Student: The target is an Mrr-like N-terminal domain-containing restriction system protein from Pseudomonadota: MYPVHDVDAILLLAMSLAAKRRPAELVEIIAAADLAQGAIPPETKLSDSFYRLSEYGLICAQDGGYTLTPDAQQILSGHAKKAKTPERIHDIKENLADFHLNGEHAIILLTVEQIAAAIAAHQAGKRIIGKNLLMPKPKPVEDSKRPGQHRPFKSFATRRRKEK

The starting minibinder is: GSEEEAAIIAELIERYREAAERAAQEGIEAGREEIVETADELYDYFDDDDDADLVFVVIEALANPDLDEISFFYRMQLLLDAFDRFLASR

Predicted complex (target, then binder):
């Protein structure tokens, strides 16, 4: 039986958002957790969660990043397209509670220092983007141009969807 | 078909962009309702897209009036970039 913690469900959700196309870097997973929760779990809880989820074969390191295993994909499956985040977290926790260890798995050991560095990097980037949109702009004495062309967002998420 | 969908999507993105500009120039509440409404409509086109869950989670957050300004504009821009990429991929 998996020893369920809230942070485990948050991390699985974050990875489901960040690692869709390829394994996600730690900073990308942290960004996804922030987007989903409005808050980042403490470094010690994140470190313990990476250990626990990897020990149970729900996440693994791959290609310099981290990804969900097929067992984790099953735990995450079945949500309604418009299920709210608290409902998604609740359902993940319920599915985790029924999960059984099924073999030996490589452990992901992330130090508090590694996680703190990734959190700091994310917060710095978030502050730059948010400040640029909040900074006083030169008064628009003429027609405004396209403000959405200021800067392209670069994130953990990039579509791989085939054209229709 | 897909040409009609692309035109609808492009129009929705333009409405979103105009509302985003209003929010940046006049304050969040000047654009929040239209930003959320257009994003919700755009989300319905993300049925099988890898970004669908991310888009939904971020829209949910933008609708929350307690979200601070830096977090709001970060998410608003993230969605605009995702919508632009989505349209370009069609």
């Amino acid at each position: 039986m998996y020893p369920v913690h809230d942070v485990d469900a948050i991390l699985l959700l974050a990875m489901s958002l960040a690692a869709k196309r390829r394994p996600a870097e730690l900073v990308e997973i942290i960004a996804a957790a922030d987007l989903a929760q409005g808050a980042i779990p403490p470094e010690t809880k994140l470190s313990d969660s990476f250990y626990r989820l990897s020990e149970y074969g729900l996440i693994c390191a791959q290609d310099g990043g981290y990804t969900l295993t097929p067992d984790a994909q099953q735990i995450l499956s079945g949500h309604a397209k418009k299920a709210k985040t608290p409902e998604r977290i609740h359902d993940i926790k319920e599915n985790l509670a029924d999960f059984h260890l099924n073999g030996e798995h490589a452990i992901i050991l992330l130090t508090v220092e590694q996680i703190a560095a990734a959190i700091a990097a994310h917060q710095a980037g978030k502050r730059i983007i948010g400040k640029n949109l909040l900074m006083p702009k030169p008064k628009p004495v003429e027609d405004s141009k396209r403000p959405g062309q200021h800067r392209p967002f670069k994130s953990f998420a990039t579509r791989r969807r085939k054209e229709k | 078909g897909s040409e009609e969908e692309a035109a609808i999507i492009a129009e929705l993105i333009e409405r979103y962009r105009e509302a985003a500009e209003r929010a940046a120039q006049e304050g969040i509440e000047a654009g929040r309702e239209e930003i959320v409404e257009t994003a919700d409509e755009l989300y319905d086109y993300f049925d099988d897209d890898d970004d669908a869950d991310l888009v939904f989670v971020v829209i949910e957050a933008l609708a929350n009036p307690d979200l601070d300004e830096i977090s709001f504009f970060y998410r608003m821009q993230l969605l605009l970039d995702a919508f632009d990429r989505f349209l370009a991929s069609r």

Where do they meet?

Tutor: Binder helices 2 and 3 and their connecting loop bring acidic side chains to the target's basic K20, R21, K81, K82 and R88. Helix 4 covers a greasier surface, including target L35, I129, L133 and L134. Every structure and binding verdict here is computed, not measured.

Student: Should F56W be considered a gain-of-binding mutant?

Tutor: Yes, it gains predicted binding and becomes the template, the design that further changes build on. In helix 3, F56 rests against target K82 and A83. Tryptophan still lies against K82 and hydrogen-bonds to both backbones. Its ring NH, which phenylalanine lacks, plausibly suits this loop. The binder also shifts, pairing its D40 with target K82.

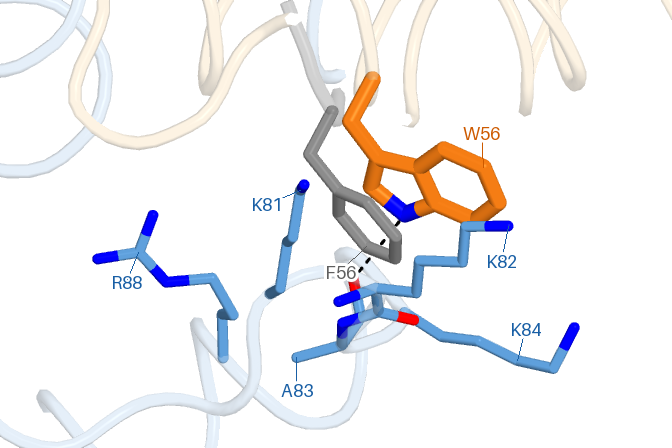
F56W beside target K81 to K84 and R88, with the old side chain gray, the new one orange and target residues blue. These views use one predicted model apiece and draw its polar contacts as dashes; some don't hold up in repeat predictions, and the text doesn't count them.

Student: Would E33W be considered an affinity-maturing change?

Tutor: No, predicted affinity stays flat, so the template keeps E33. The binder moves, but neither side chain at this helix 2 position holds a contact with the target.

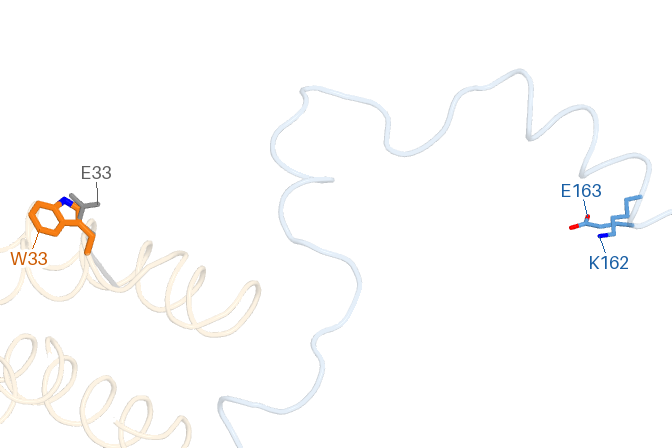
E33W with target K162 and E163.

Student: Any binding benefit from E14L, E29N and W56Y together?

Tutor: None. They're a predicted liability and are dropped. Binder positions 14 and 29, in helices 1 and 2, have no lasting contacts either way. Tyrosine keeps the interactions with target K82 but loses the backbone hydrogen bond to A83. That may be the cost, though this mutant doesn't isolate it.

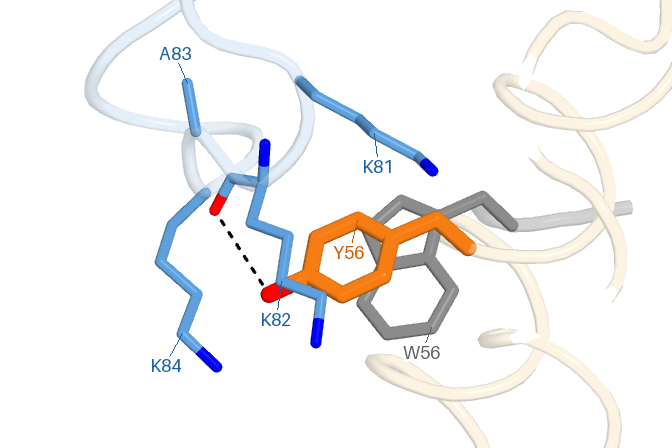
W56Y beside target K81 to K84.

Student: Does the mutant with D53P, W56M and M76S bind less or more avidly than the template?

Tutor: Far less avidly, by prediction. Proline removes D53's salt bridges to target K20 and R88 and its hydrogen bond to H79, and may distort helix 3. Methionine still touches target K82 but loses tryptophan's hydrogen bonds. Position 76, in helix 4, only grazes target L133 before and after. The helix 3 changes are the likelier culprits.

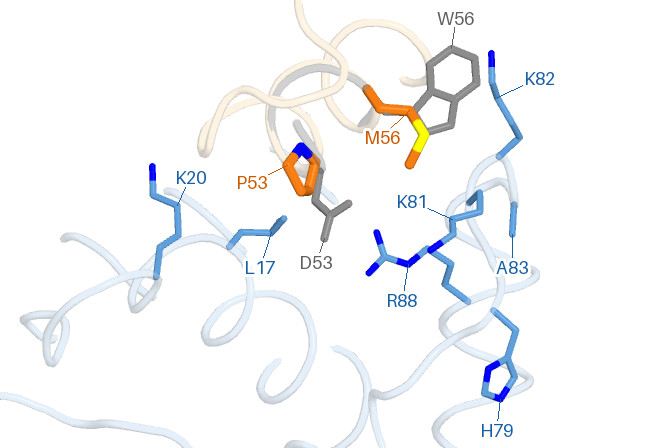
W56M and D53P with target K20, H79, K82, A83 and R88.

Student: Is E33H a gain-of-binding change?

Tutor: No, it is predicted to be neutral. Like glutamate and tryptophan here, histidine finds no stable partner on the target, and the template stands.

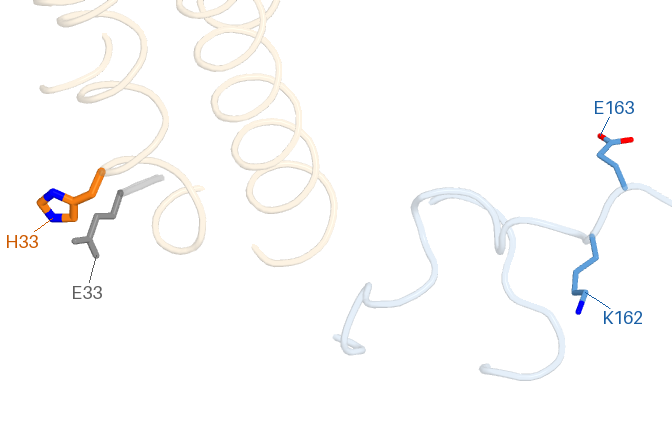
E33H with target K162 and E163.

Student: Would Q25V mature affinity?

Tutor: No, modelled affinity stays level. Q25, in helix 1, only brushes target K139, so little seems lost when valine gives that up. Glutamine stays.

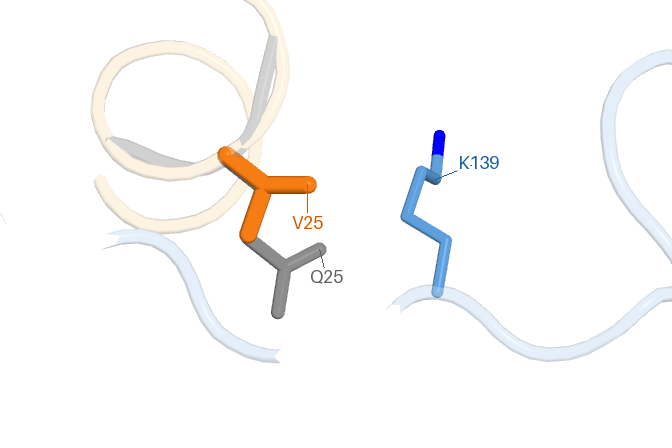
Q25V near target K139, with the old binder laid onto the new pose.

Student: Any benefit from D47T?

Tutor: No predicted benefit, no harm. Loop residue D47 pairs with target K81 in the starting design, but not reliably in the template. Threonine, which just grazes K81, therefore has no firm salt bridge to break. D47 remains.

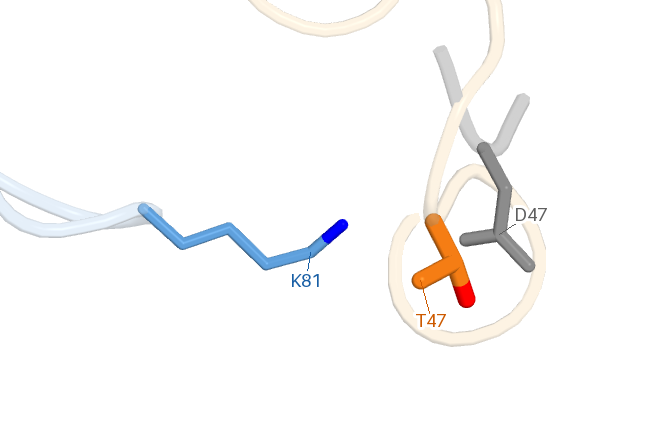
D47T beside target K81.

Student: Does R17W bind less or more avidly?

Tutor: About equally avidly in the model, so it isn't kept. Arginine at this helix 1 position has no settled contact, and tryptophan scarcely reaches target K137. The binder shifts, taking its L54 off target L17 and bringing its R85 near the similarly charged target R21.

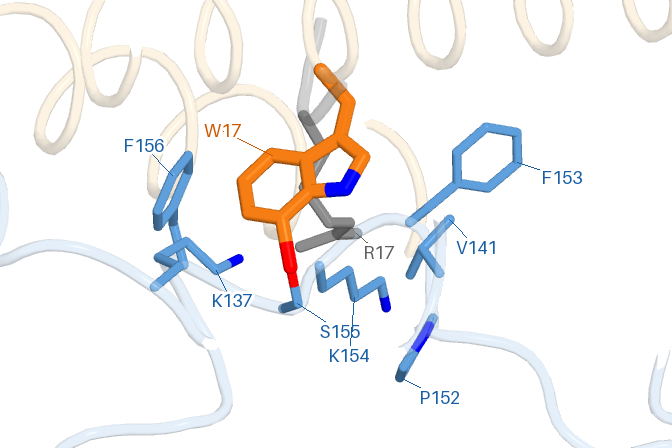
R17W with target K137, V141 and P152 to F156.

Student: Should Y43Q, E60Q and L87M together count as a gain of binding?

Tutor: No, they lose a great deal of predicted binding. Y43, in helix 2, lies against target K81 and K82 and hydrogen-bonds to the K81 backbone, whereas glutamine merely skims K82. E60, in helix 3, hydrogen-bonds to target T85 and its backbone, whereas Q60 retains only contact with K84. Binder D40 loses its salt bridge too, while position 87 in helix 4 stays out of contact. A loosened hold along target K81 to T85 probably explains the result.

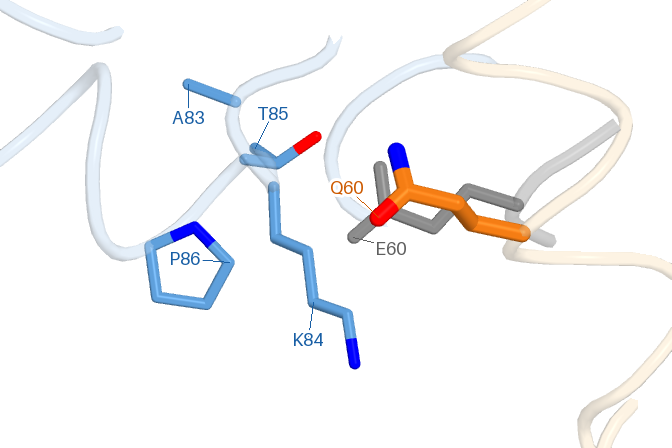
E60Q beside target A83, K84, T85 and P86.

Student: Would V57A be an affinity-maturing change?

Tutor: No, computed affinity stays flat, and valine is retained. In helix 3, it touches target L17 and A36, while the smaller alanine reaches only A36. Binder D51 also loses its salt bridge to target R21. The contacts don't explain why these losses are tolerated.

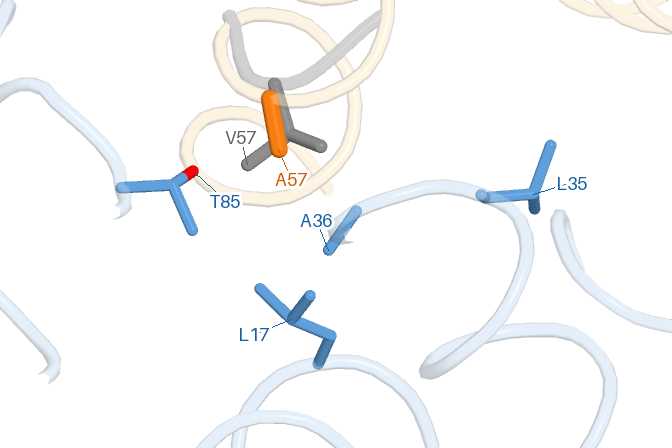
V57A with target L17, L35, A36 and T85.

Student: Any binding benefit from E33L, E37Q and E60G?

Tutor: None. They're a large predicted liability, and the mutant can't be placed on the target with confidence. In the template, E33 and E37 of helix 2 have no stable contacts, while E60 bonds to target T85. Glycine removes that side chain and tends to destabilize helices, so E60G is the main suspect, though it isn't isolated.

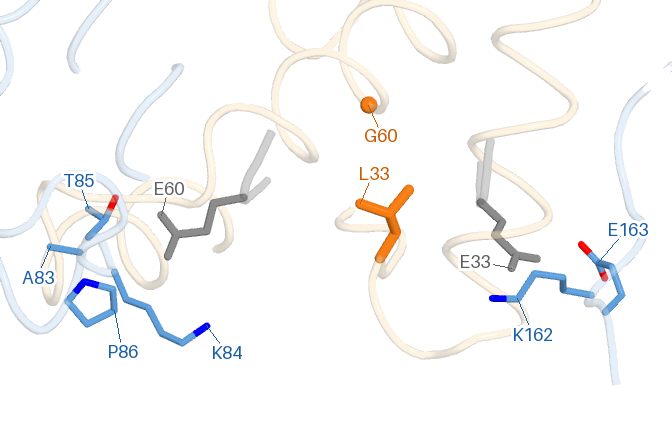
E60G and E33L laid onto the earlier pose, with target A83 to P86, K162 and E163.

Student: Is D84E less or more avid than the template?

Tutor: About equally avid, by prediction, so D84 stays. This helix 4 change lengthens the side chain and preserves its charge, and neither version steadily engages the target.

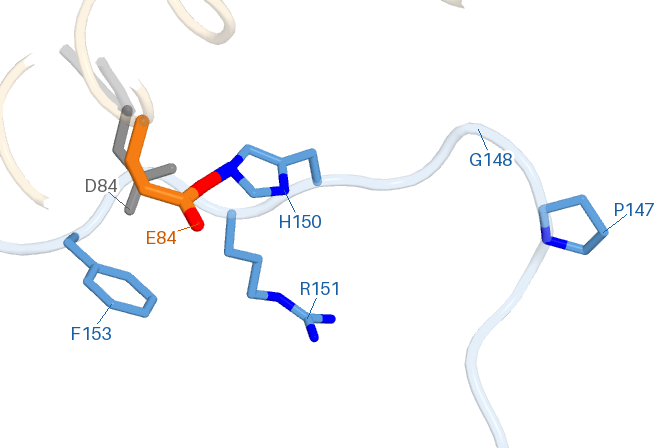
D84E with target P147, G148, H150, R151 and F153.

Student: Should D50P be considered a gain-of-binding mutant?

Tutor: Yes, it gains predicted binding and joins W56 in the template. D50, in the loop before helix 3, touches target K20 and forms a salt bridge with R21. Proline simply rests against R21. The contacts alone don't explain the gain, but proline may stiffen the loop in a useful shape.

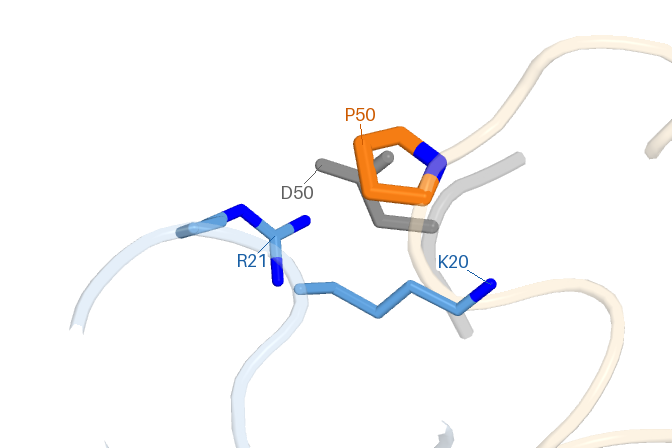
D50P beside target K20 and R21.

Student: Would D40P, E69R and L80V mature affinity?

Tutor: No, they erode predicted affinity and are discarded. D40P removes a salt bridge to target K82 and puts proline inside helix 2. In helix 4, R69 touches target L134 as glutamate does, but brings positive charge to a basic site, while position 80 stays unengaged. Either D40P or E69R could plausibly be responsible.

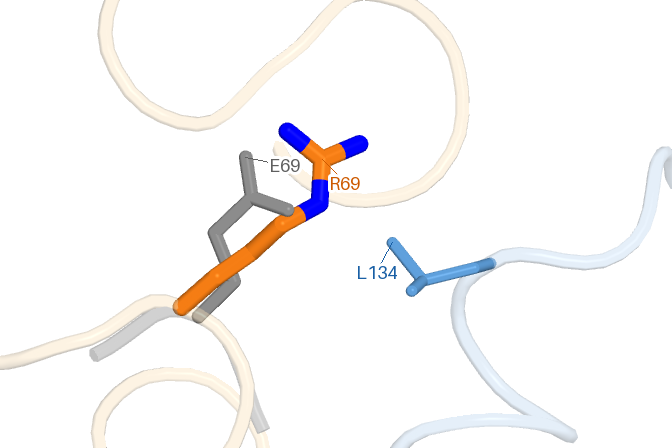
E69R beside target L134, with the old binder laid onto the new pose.

Student: Any benefit from F73G?

Tutor: Neither benefit nor harm is predicted, and F73 stays. Its ring, on helix 4, covers target L133 and L134, whereas glycine only brushes G130 and L133. The binder resettles with its M76 against target L133, which may compensate.

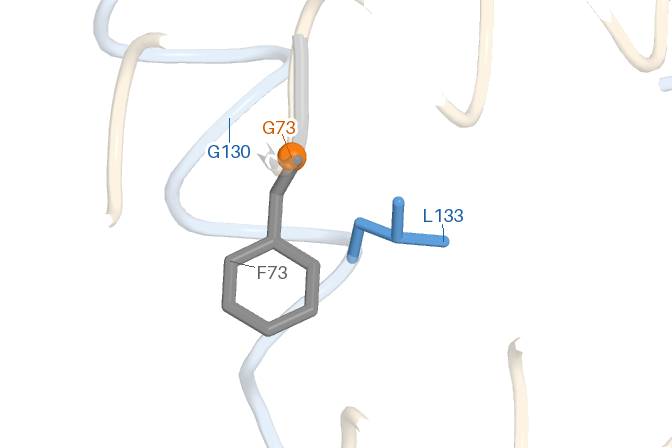
F73G near target G130 and L133, with the old binder laid onto the new pose.

Student: Does F73Y bind less or more avidly?

Tutor: About equally avidly in the model, leaving the template unchanged. Tyrosine covers the same two target leucines, and its hydroxyl adds no hydrogen bond to the target.

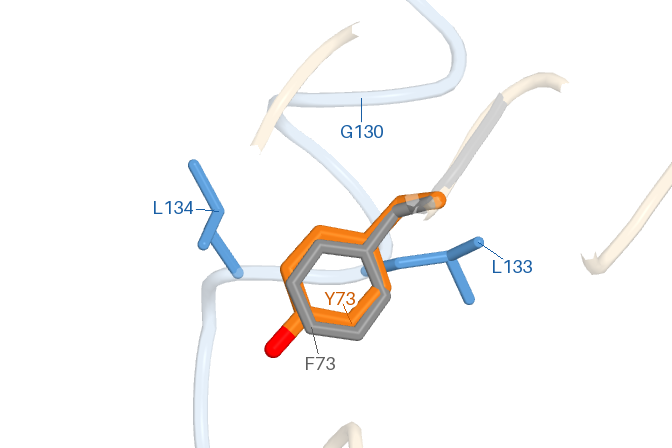
F73Y with target G130, L133 and L134.

Student: Do A24Q, Y43H and R75Q make a gain-of-binding mutant?

Tutor: Yes, predicted binding improves, and all three are kept. In helix 1, A24 hardly reaches target L133, while glutamine rests on it and hydrogen-bonds to its backbone. H43 preserves ring contact with target K81 and K82. In helix 4, Q75 still touches target L35 and gives up arginine's bonds to D34 and L35, but removes a positive charge near target K126. Binder D49 also gains a salt bridge to target R21. No single change can take the credit.

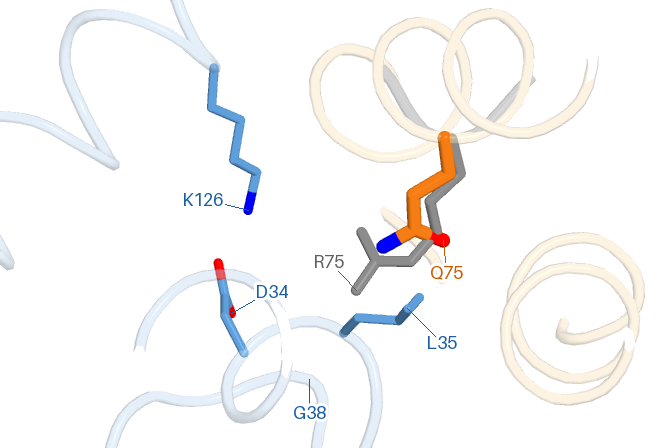
R75Q with target D34, L35, G38 and K126.

Student: Which design is best overall?

Tutor: The one carrying A24Q, Y43H, D50P, F56W and R75Q. It is predicted to bind far better than the start, with a confidently modelled interface: GSEEEAAIIAELIERYREAAERAQQEGIEAGREEIVETADELHDYFDDDPDADLVWVVIEALANPDLDEISFFYQMQLLLDAFDRFLASR

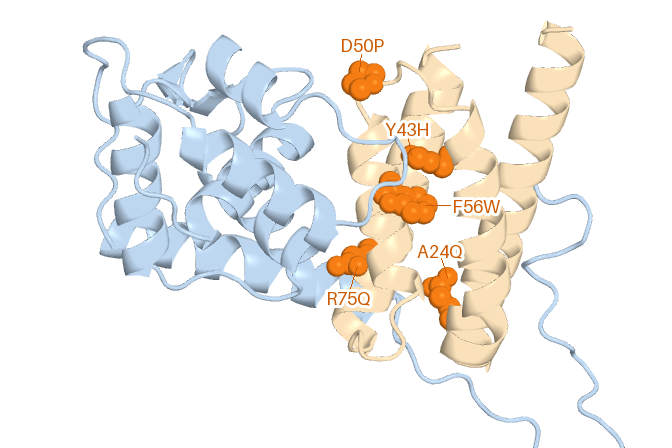
The final complex, with the target pale blue, the binder pale orange and side chains that differ from the start as orange spheres.

Student: So what does this target want from a binder?

Tutor: The predictions favor a firm hold on target K81 to T85, using tryptophan at binder position 56 and, judging from combined changes, glutamate at 60 and a ring at 43. Acidic binder residues at 40, 44, 47, 49, 51 and 53 meet the target's lysines and arginines, though loop position 50 does better with proline.

On the greasier surface, the favored design uses binder V57, F73 and Y74 for nonpolar contact, with neutral glutamines at 24 and 75. Positions 57 and 73 each tolerate a smaller residue, and single changes away from the interface bring no predicted gain.

The predictions disfavor combinations that put proline in the contacting helices, remove the salt bridges of binder D40 or D53, or sacrifice the hydrogen bonds of W56 and E60.